# Fitting a minibinder to a CULT domain-containing protein

The binder covers a surface of strands and loops on a CULT domain-containing protein from Desulfolutivibrio, including an aromatic cluster and an exposed strand edge. The starting minibinder has 70 residues, arranged as three helices joined by loops.

Target sequence: MVRFDDAAPPRGKSRVVFSRASQQDRDANDPFILCAVCRRRITTRDMAVARSGAHRHVFCNPAGMVFRIGLYRHAPGCLTLEPPSAEFTWFPGHAWRVACCRGCGTHLGWHFAADSAEAFFGIILDRVIEEPDFGS

Starting binder: QRRRRISRRELERLADQLALRGAGGRARIDDDDESDDAIRRLRRAFSAEDRRRYYRFIRRLARRILRRAQ

Folding the sequences together gives this model.
Amino acid sequence: MVRFDDAAPPRGKSRVVFSRASQQDRDANDPFILCAVCRRRITTRDMAVARSGAHRHVFCNPAGMVFRIGLYRHAPGCLTLEPPSAEFTWFPGHAWRVACCRGCGTHLGWHFAADSAEAFFGIILDRVIEEPDFGS
Amino acid sequence: QRRRRISRRELERLADQLALRGAGGRARIDDDDESDDAIRRLRRAFSAEDRRRYYRFIRRLARRILRRAQ
């Protein structure tokens, strides 16, 4: 699995992600975020959001797995496993579902949903690749 | 017909995979500190009892997932 994170902070600021998506050509200049294994389009940079104070989070589960995730409002390239579970959740009030790549089944993260807040995806950053932003 | 077809082997396989993939536990780093020390602290945040509760929960969730797939 290729690690793509070069420590540049995600552009979670509204001007970088949200203002461009709402104001101009968000499709032409909005880099895709791709599955690192099969290159299926998972989401776009425009979909990046912050929850609990950050776009990026590092969590460990009790099995000892450490995940660095970025949060996205929507991830249409993922398929989620039903049913959701609210137990042991990293985001209080949110139930989680495992999310996998629709193209190859790679575990890419989770869907988090709550009754009183918008749902979001946590995407494991070293399992995706961001397209370069130079029109490649 | 196919009302409940959860074999023990299927359940164990899914539970093993799901345990590695659960979004649970309260161990997190609040910033970008991914040093070896920070990662080791994360892993030590769970007691043996926390792990037992987690694996019990994972098996229950695996059963639910398999039942809904029927």
């Amino acid at each position: 699995m290729v690690r793509f994170d070069d420590a540049a902070p995600p552009r979670g600021k509204s001007r970088v992600v949200f203002s461009r998506a709402s104001q101009q050509d968000r499709d032409a200049n909005d880099p895709f975020i791709l599955c690192a294994v099969c290159r299926r389009r998972i989401t776009t940079r425009d979909m990046a959001v912050a929850r609990s104070g950050a776009h990026r989070h590092v969590f460990c589960n009790p099995a000892g797995m450490v995940f660095r995730i970025g949060l996205y409002r929507h991830a249409p390239g993922c398929l989620t496993l039903e049913p959701p579970s609210a137990e042991f959740t990293w985001f209080p009030g949110h139930a989680w579902r495992v999310a996998c790549c629709r193209g190859c089944g790679t575990h890419l993260g989770w869907h988090f949903a709550a009754d009183s807040a918008e749902a979001f995806f946590g995407i494991i950053l070293d399992r995706v690749i961001e397209e370069p932003d130079f029109g490649s | 017909q196919r009302r409940r077809r959860i074999s023990r082997r299927e359940l164990e396989r899914l539970a093993d995979q799901l345990a590695l993939r659960g979004a649970g536990g309260r161990a997190r780093i609040d910033d970008d500190d991914e040093s070896d020390d920070a990662i080791r602290r994360l892993r030590r945040a769970f007691s043996a009892e926390d792990r037992r509760r987690y694996y019990r929960f994972i098996r229950r969730l695996a059963r639910r997932i398999l039942r809904r797939a029927q």

All structures and binding effects here are computed predictions, not experimental findings. Each variant adds binder substitutions to the best design so far and is compared with it.

## 1. I29L, R43L, F46K, R60W

Q: Does binding rise after these substitutions?

A: No, predicted binding falls sharply, and the variant has no reliable placement. Originally, binder Ile29 pairs backbones with target Val58, Arg43 hydrogen-bonds to target Gly64, Phe46 covers target Pro62, and Arg60 forms a salt bridge with target Glu87. Losing polar links while putting a charge at a packing site may be costly.

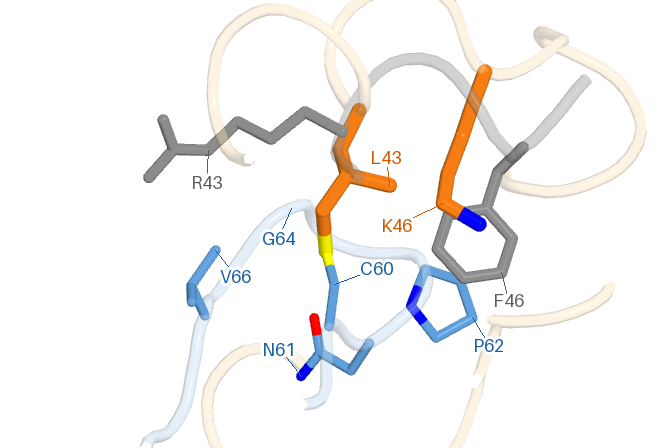
F46K and R43L near target Cys60, Pro62 and Gly64, with old side chains gray, new ones orange and target residues blue. Here and below, any dashes link polar atoms that lie close in one sampled model; only those that persist from model to model count as bonds in the text.

## 2. G24M, G25L, E34W, Y54S

Q: Would this variant hurt the binder's grip?

A: Yes, modelled binding is far weaker, with no dependable bound structure. The binder's loop glycines hydrogen-bond to target Phe88 and Trp90, an approach that side chains could obstruct. E34W also removes the charge paired with target Arg68, and Y54S the ring against target Pro62.

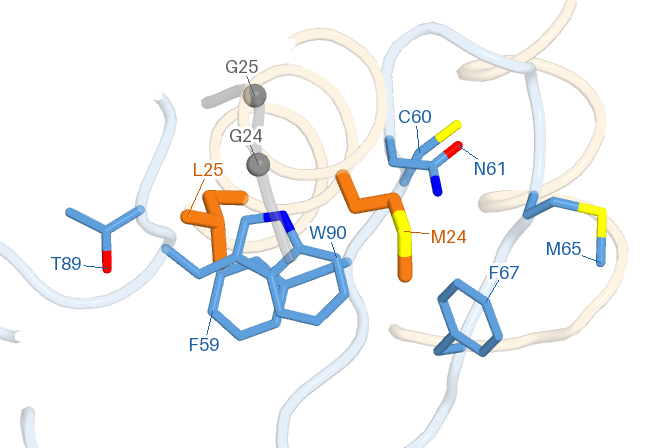
G24M and G25L, overlaid on the earlier pose, near target Phe59, Asn61 and Trp90.

## 3. L20I, A23M, R43L, F57T

Q: How do these substitutions change affinity?

A: They are predicted to lower it greatly, leaving the binding position uncertain. Binder Ala23 nestles among target Trp90, Trp96, Trp110 and Phe112, where methionine may be too long. The other substitutions alter side chains resting on target Met65, Val66 and Phe88, so blame may be shared.

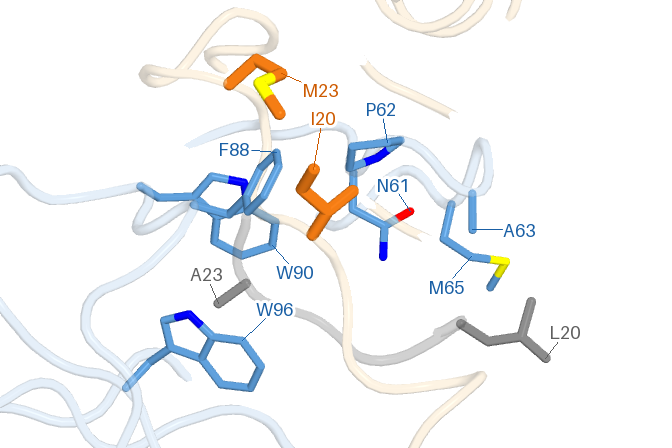
A23M and L20I, overlaid on the earlier pose, near target Met65, Trp90 and Trp96.

## 4. G22A, A23F, L42S, R53E

Q: Does binding rise with this variant?

A: No, computed binding drops steeply, and no convincing complex emerges. The binder loop gains bulk where it meets target Asn61 and the aromatic cluster, possibly crowding them. In helix 2, polar serine replaces a leucine that covered target Cys60 and Val66, while R53E reverses a charge beside target Phe88.

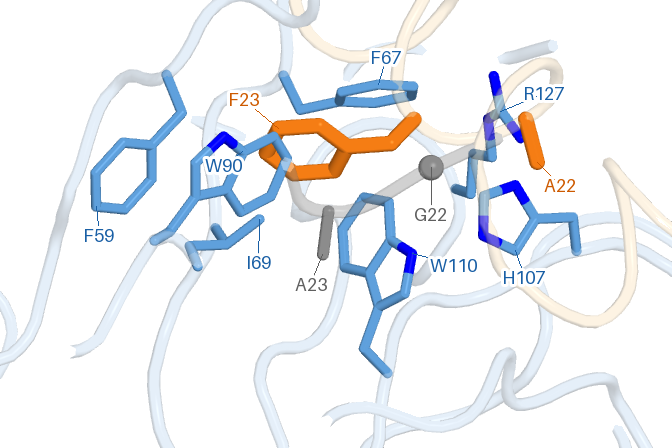
A23F and G22A, overlaid on the earlier pose, near target Phe59, Trp90 and Trp110.

## 5. G25D, L42G, Y54W, F57A

Q: Would these substitutions loosen the binder's hold?

A: Yes, binding is expected to weaken. Binder Asp25 touches target Phe88 but loses glycine's backbone hydrogen bonds, and binder Ala23 loses its own to target Trp90. Binder Gly42 and Ala57 offer less packing. Binder Trp54 newly reaches target Asn61 and Trp96, though its separate effect is unknown.

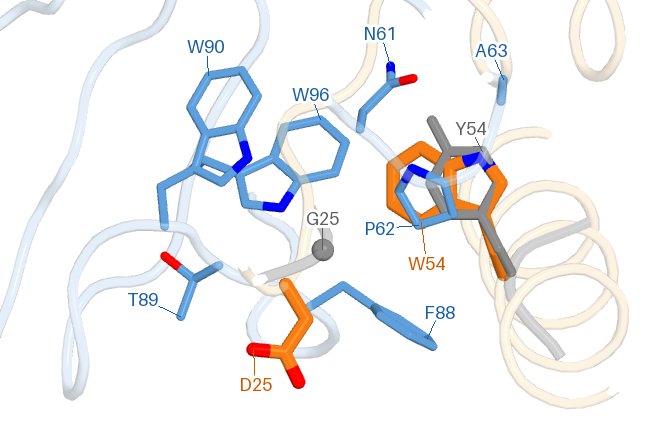
Y54W and G25D with target Asn61, Pro62, Phe88 and Trp96.

## 6. R21H, I39N, R43Q, R53Y

Q: How does this variant change affinity?

A: Predicted affinity is much lower, with no trustworthy pose to explain why. In the starting binder, Arg21 lies against target His107, Arg53 against target Phe88, and both Ile39 and Arg43 against target Val66. Polar asparagine may suit that valine poorly.

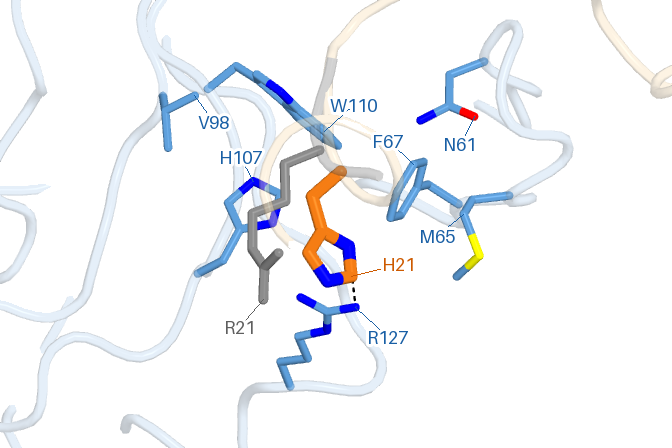
R21H with target His107, Trp110 and Arg127.

## 7. R21K, R28L, D32N, Y54W

Q: Does binding rise after this combination?

A: Yes, predicted binding rises, and all four substitutions carry forward. The binder loop slips by one residue along the strand edge: Leu28 replaces Ile29 as backbone partner of target Val58, and Arg26 replaces Ala27 opposite target Cys60. Leucine also gives that valine a nonpolar neighbour, while binder Trp54 extends its packing to target Asn61. Either could help. Binder Lys21 keeps arginine's contacts, and Asn32 makes no lasting ones.

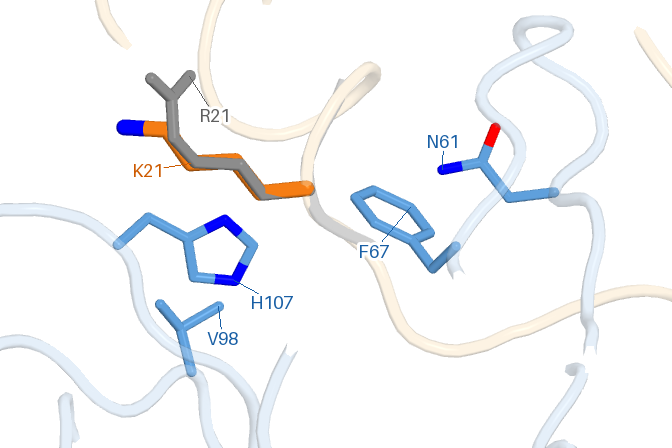
R21K with target Asn61, Phe67, Val98 and His107.

## 8. A23F, A27S, Y55H, F57M

Q: Would this variant hurt the binder's grip?

A: Yes, the modelled grip is far weaker. Binder Phe23 touches more aromatic residues than alanine did but loses the backbone pairing with target Trp90, suggesting that its bulk displaces the loop. Binder Ser27 gains a hydrogen bond to target Val58, Met57 covers less than phenylalanine, and His55 finds no steady partner.

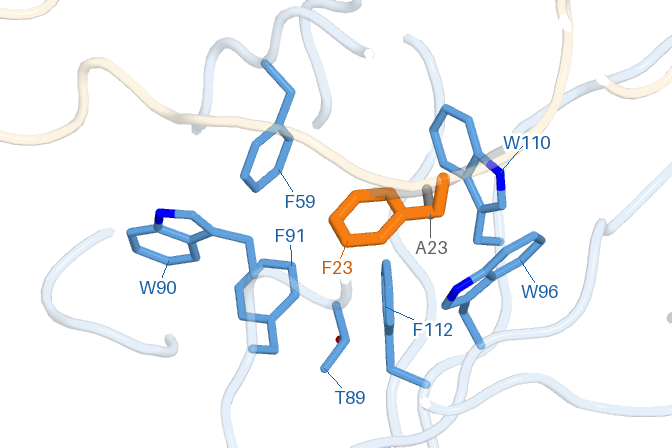
A23F among target Trp90, Trp96, Trp110 and Phe112.

## 9. A23P, G25D, D31P, Y55R

Q: What do these substitutions do to affinity?

A: They lower it in the prediction. Proline has no backbone NH to donate, which may explain why binder Pro23 loses the hydrogen bond to target Trp90. Binder Asp25 gives up the pairing with target Phe88, while Pro31 and Arg55 lose contacts that were already faint.

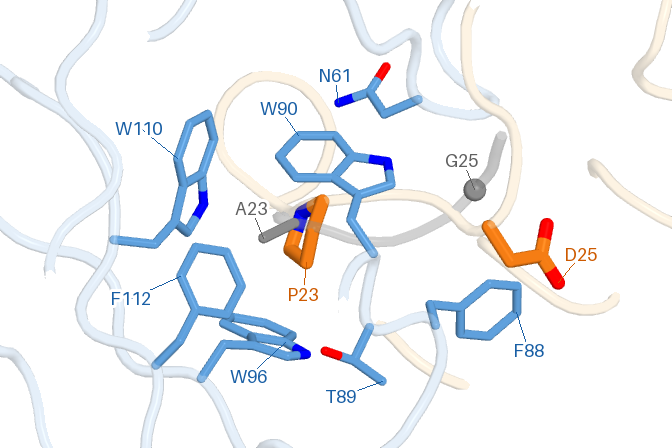
A23P and G25D with target Phe88, Trp90 and Trp96.

## 10. K21M, G24I, R53F, F57Y

Q: Does binding rise with these substitutions?

A: No, computed binding falls a long way, and the binder cannot be placed reliably. Its Gly24 backbone had hydrogen-bonded to target Trp90, and branched isoleucine may distort that stretch. The accompanying changes beside target His107 and Phe88 could also contribute.

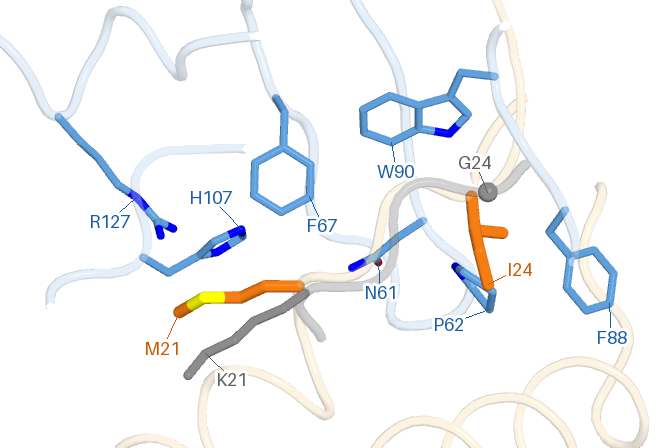
G24I and K21M with target Phe88, Trp90 and His107.

## 11. R68N

Q: Would this substitution weaken the binder's hold?

A: No, predicted binding holds about steady, and the substitution is not kept. Binder Arg68, late in helix 3, rests on target Glu82 and Pro83, which the shorter asparagine only grazes. That packing appears to contribute little.

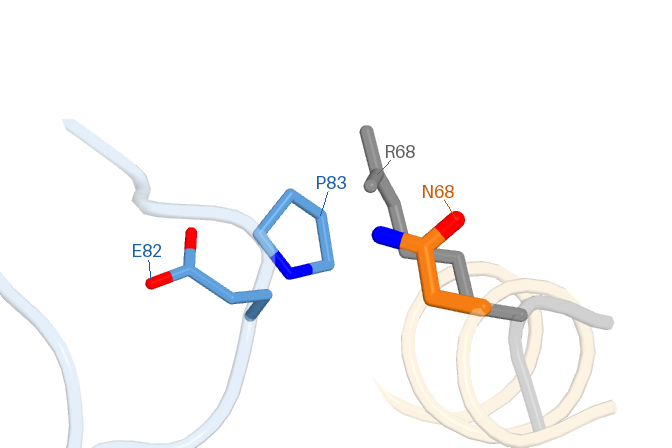
R68N beside target Glu82 and Pro83.

## 12. L18I, K21L, G24N, A27L

Q: How does this combination change affinity?

A: Modelled affinity drops greatly, and the binder shifts. Its Ile18 reaches target Trp96, Leu21 leaves target His107 for Phe88, Leu27 moves to target His57, and Asn24 has no stable contact. Backbone hydrogen bonds to target Asn61 and Trp90 disappear, and the new contacts apparently cannot compensate.

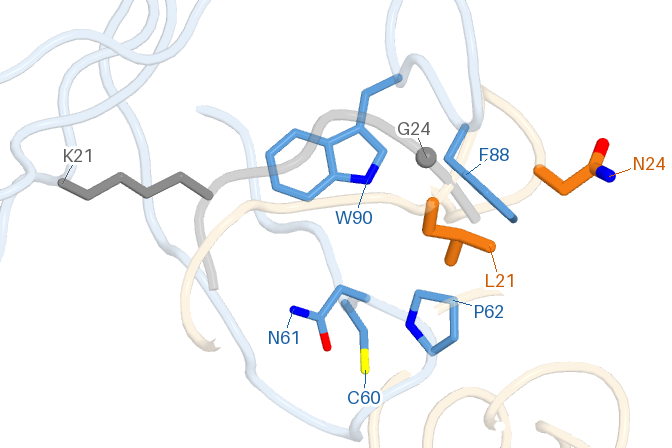
K21L and G24N near target Asn61, Phe88 and Trp90, with the old binder overlaid on the new pose.

## 13. A27V

Q: Does binding rise after this substitution?

A: No, it is predicted to fall. Binder Val27 touches target Phe59 as alanine did, but its neighbours Arg26 and Leu28 lose their backbone pairing with target Cys60 and Val58. Branching so near the backbone probably hinders the loop's fit along the strand.

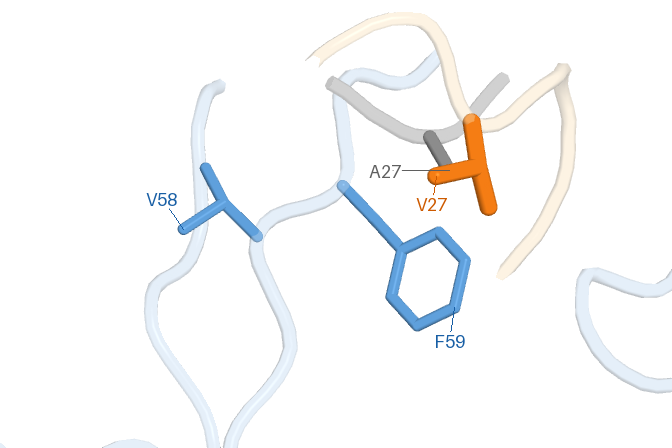
A27V beside target Val58 and Phe59.

## 14. L18F, L28K, L42I, L61E

Q: Would this variant hurt binding?

A: Yes, predicted binding is far weaker. Binder Lys28 turns to target Phe59, handing the pairing with target Val58 back to binder Ile29. Binder Glu61 hydrogen-bonds to target Ser85 but gives up leucine's packing on target Pro83 and Trp96. Charges may suit these nonpolar patches poorly. Binder Phe18 adds packing, and Ile42 stays on target Cys60.

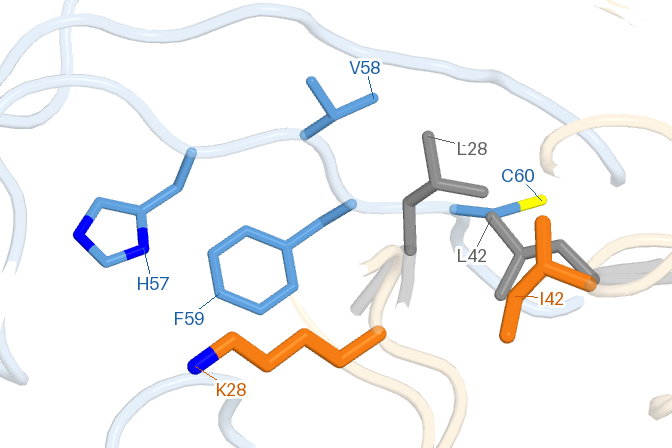
L28K and L42I with target Val58, Phe59 and Cys60.

## 15. G22H, G25W, A27L, I39W

Q: How does affinity respond to these substitutions?

A: It is expected to fall sharply, and no credible bound arrangement is found. Large side chains replace small loop residues facing target Asn61, Phe88 and Phe59, while helix 2 gains bulk opposite target Val66. Crowding is a plausible cause.

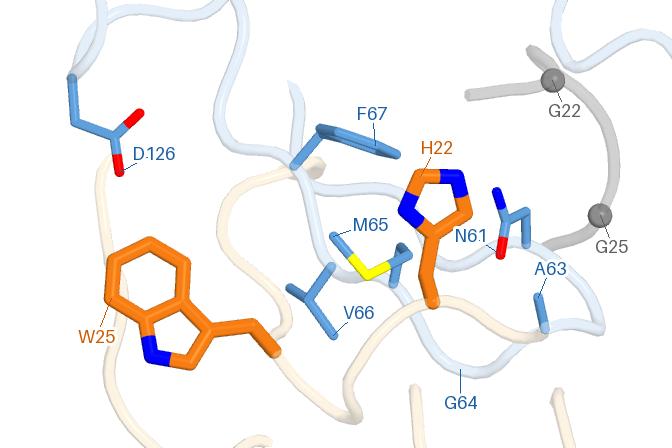
G25W and G22H, overlaid on the earlier pose, near target Asn61, Met65 and Phe67.

## 16. A27G

Q: Does binding rise after this substitution?

A: Yes, it is predicted to rise, and A27G carries forward. Binder Gly27 merely brushes target Val58 and Phe59, whereas alanine rested on the latter, so packing does not explain the gain. Given the result with valine, a small, flexible residue may let the loop follow the strand more easily.

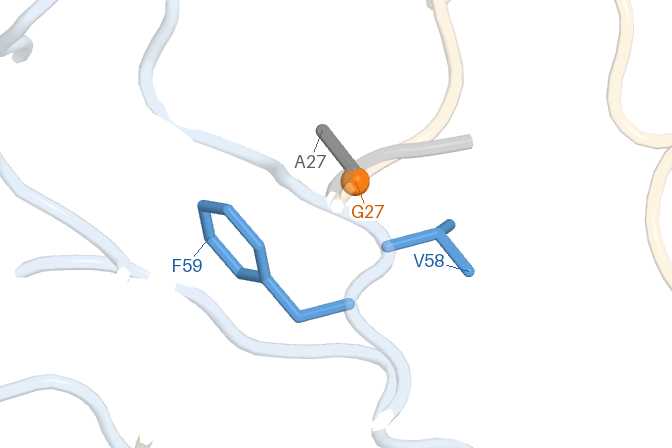
A27G beside target Val58 and Phe59.

## 17. L18F, K21R, F46W, F57A

Q: Would this combination hurt the binder's grip?

A: Yes, computed binding weakens greatly. Binder Trp46 hydrogen-bonds to the backbone of target Asn61 but loses phenylalanine's contact with target Cys60, and binder Ala57 retains only target Glu87. Binder Phe18 settles on target Val98, while Arg21 keeps lysine's contacts. These shifts do not clearly explain so large a loss.

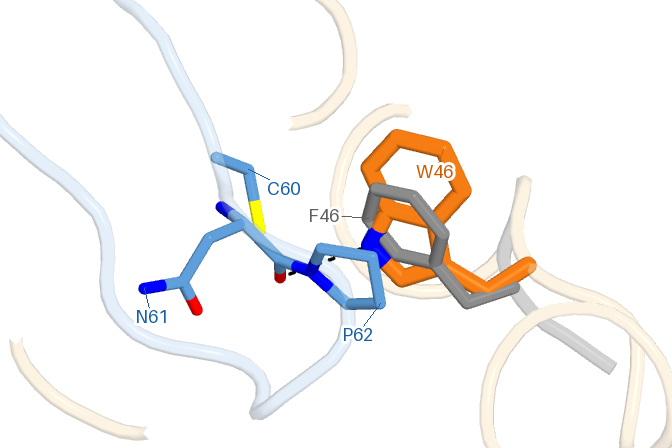
F46W with target Cys60, Asn61 and Pro62.

## 18. D31P, F46Y, R51Y, F57A

Q: How does this variant change affinity?

A: It raises predicted affinity, and all four substitutions are kept. Binder Tyr46 preserves the ring packing on target Cys60, Asn61 and Pro62 and adds a hydrogen bond to that cysteine's backbone, a plausible benefit. Binder Tyr51 meets target Ala63 instead of Pro62, while binder Pro31 has no lasting contact. Binder Ala57 leaves target Trp96, but binder Ile58 now reaches it. No substitution can be credited alone.

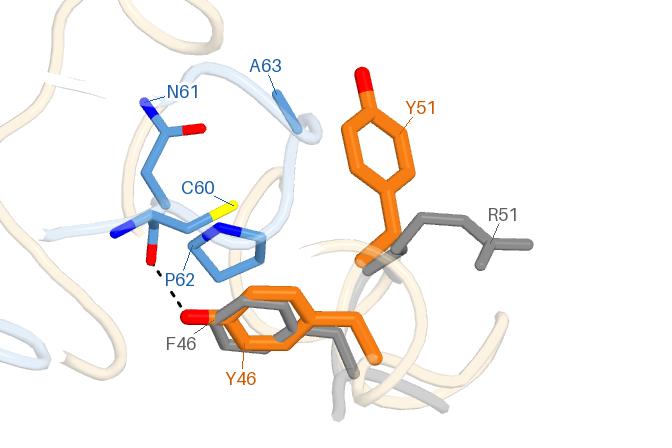
F46Y and R51Y with target Cys60, Asn61, Pro62 and Ala63.

## The resulting design

Variant 18 is the best overall, with a confidently modelled interface and far better predicted binding than the start. It carries R21K, A27G, R28L, D31P, D32N, F46Y, R51Y, Y54W and F57A.

Final binder: QRRRRISRRELERLADQLALKGAGGRGLIDPNDESDDAIRRLRRAYSAEDYRRWYRAIRRLARRILRRAQ

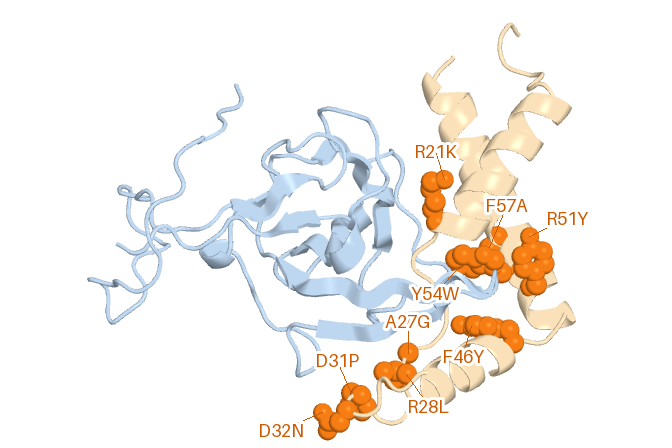
The final complex, with the target pale blue, the binder pale orange and side chains that differ from the start as orange spheres.

## What this target wants

The predictions favor a binder whose residues 19 to 28 bring their backbone close enough to hydrogen-bond with target Val58, Cys60, Asn61, Phe88 and Trp90. On the binder, that means glycine at 22, 24, 25 and 27, alanine at 23 in the aromatic cluster, and nonpolar leucine at 28. Of these, only position 27 is tested alone.

Around this loop, the favored binder has tyrosine at 46 and tryptophan at 54 over target Pro62, with aliphatic residues at 39, 42, 58 and 61. It keeps salt bridges from binder Glu34 to target Arg68 and from binder Arg60 to target Glu87. Binder position 68 tolerates asparagine, and 57 can be alanine in a suitable combination.

The predictions argue against bulk or branching at the small loop positions, proline at 23, and, more tentatively, charges at binder positions 28, 46 and 61. Above all, they disfavor extra side-chain contact gained at the expense of the loop's backbone hydrogen bonds.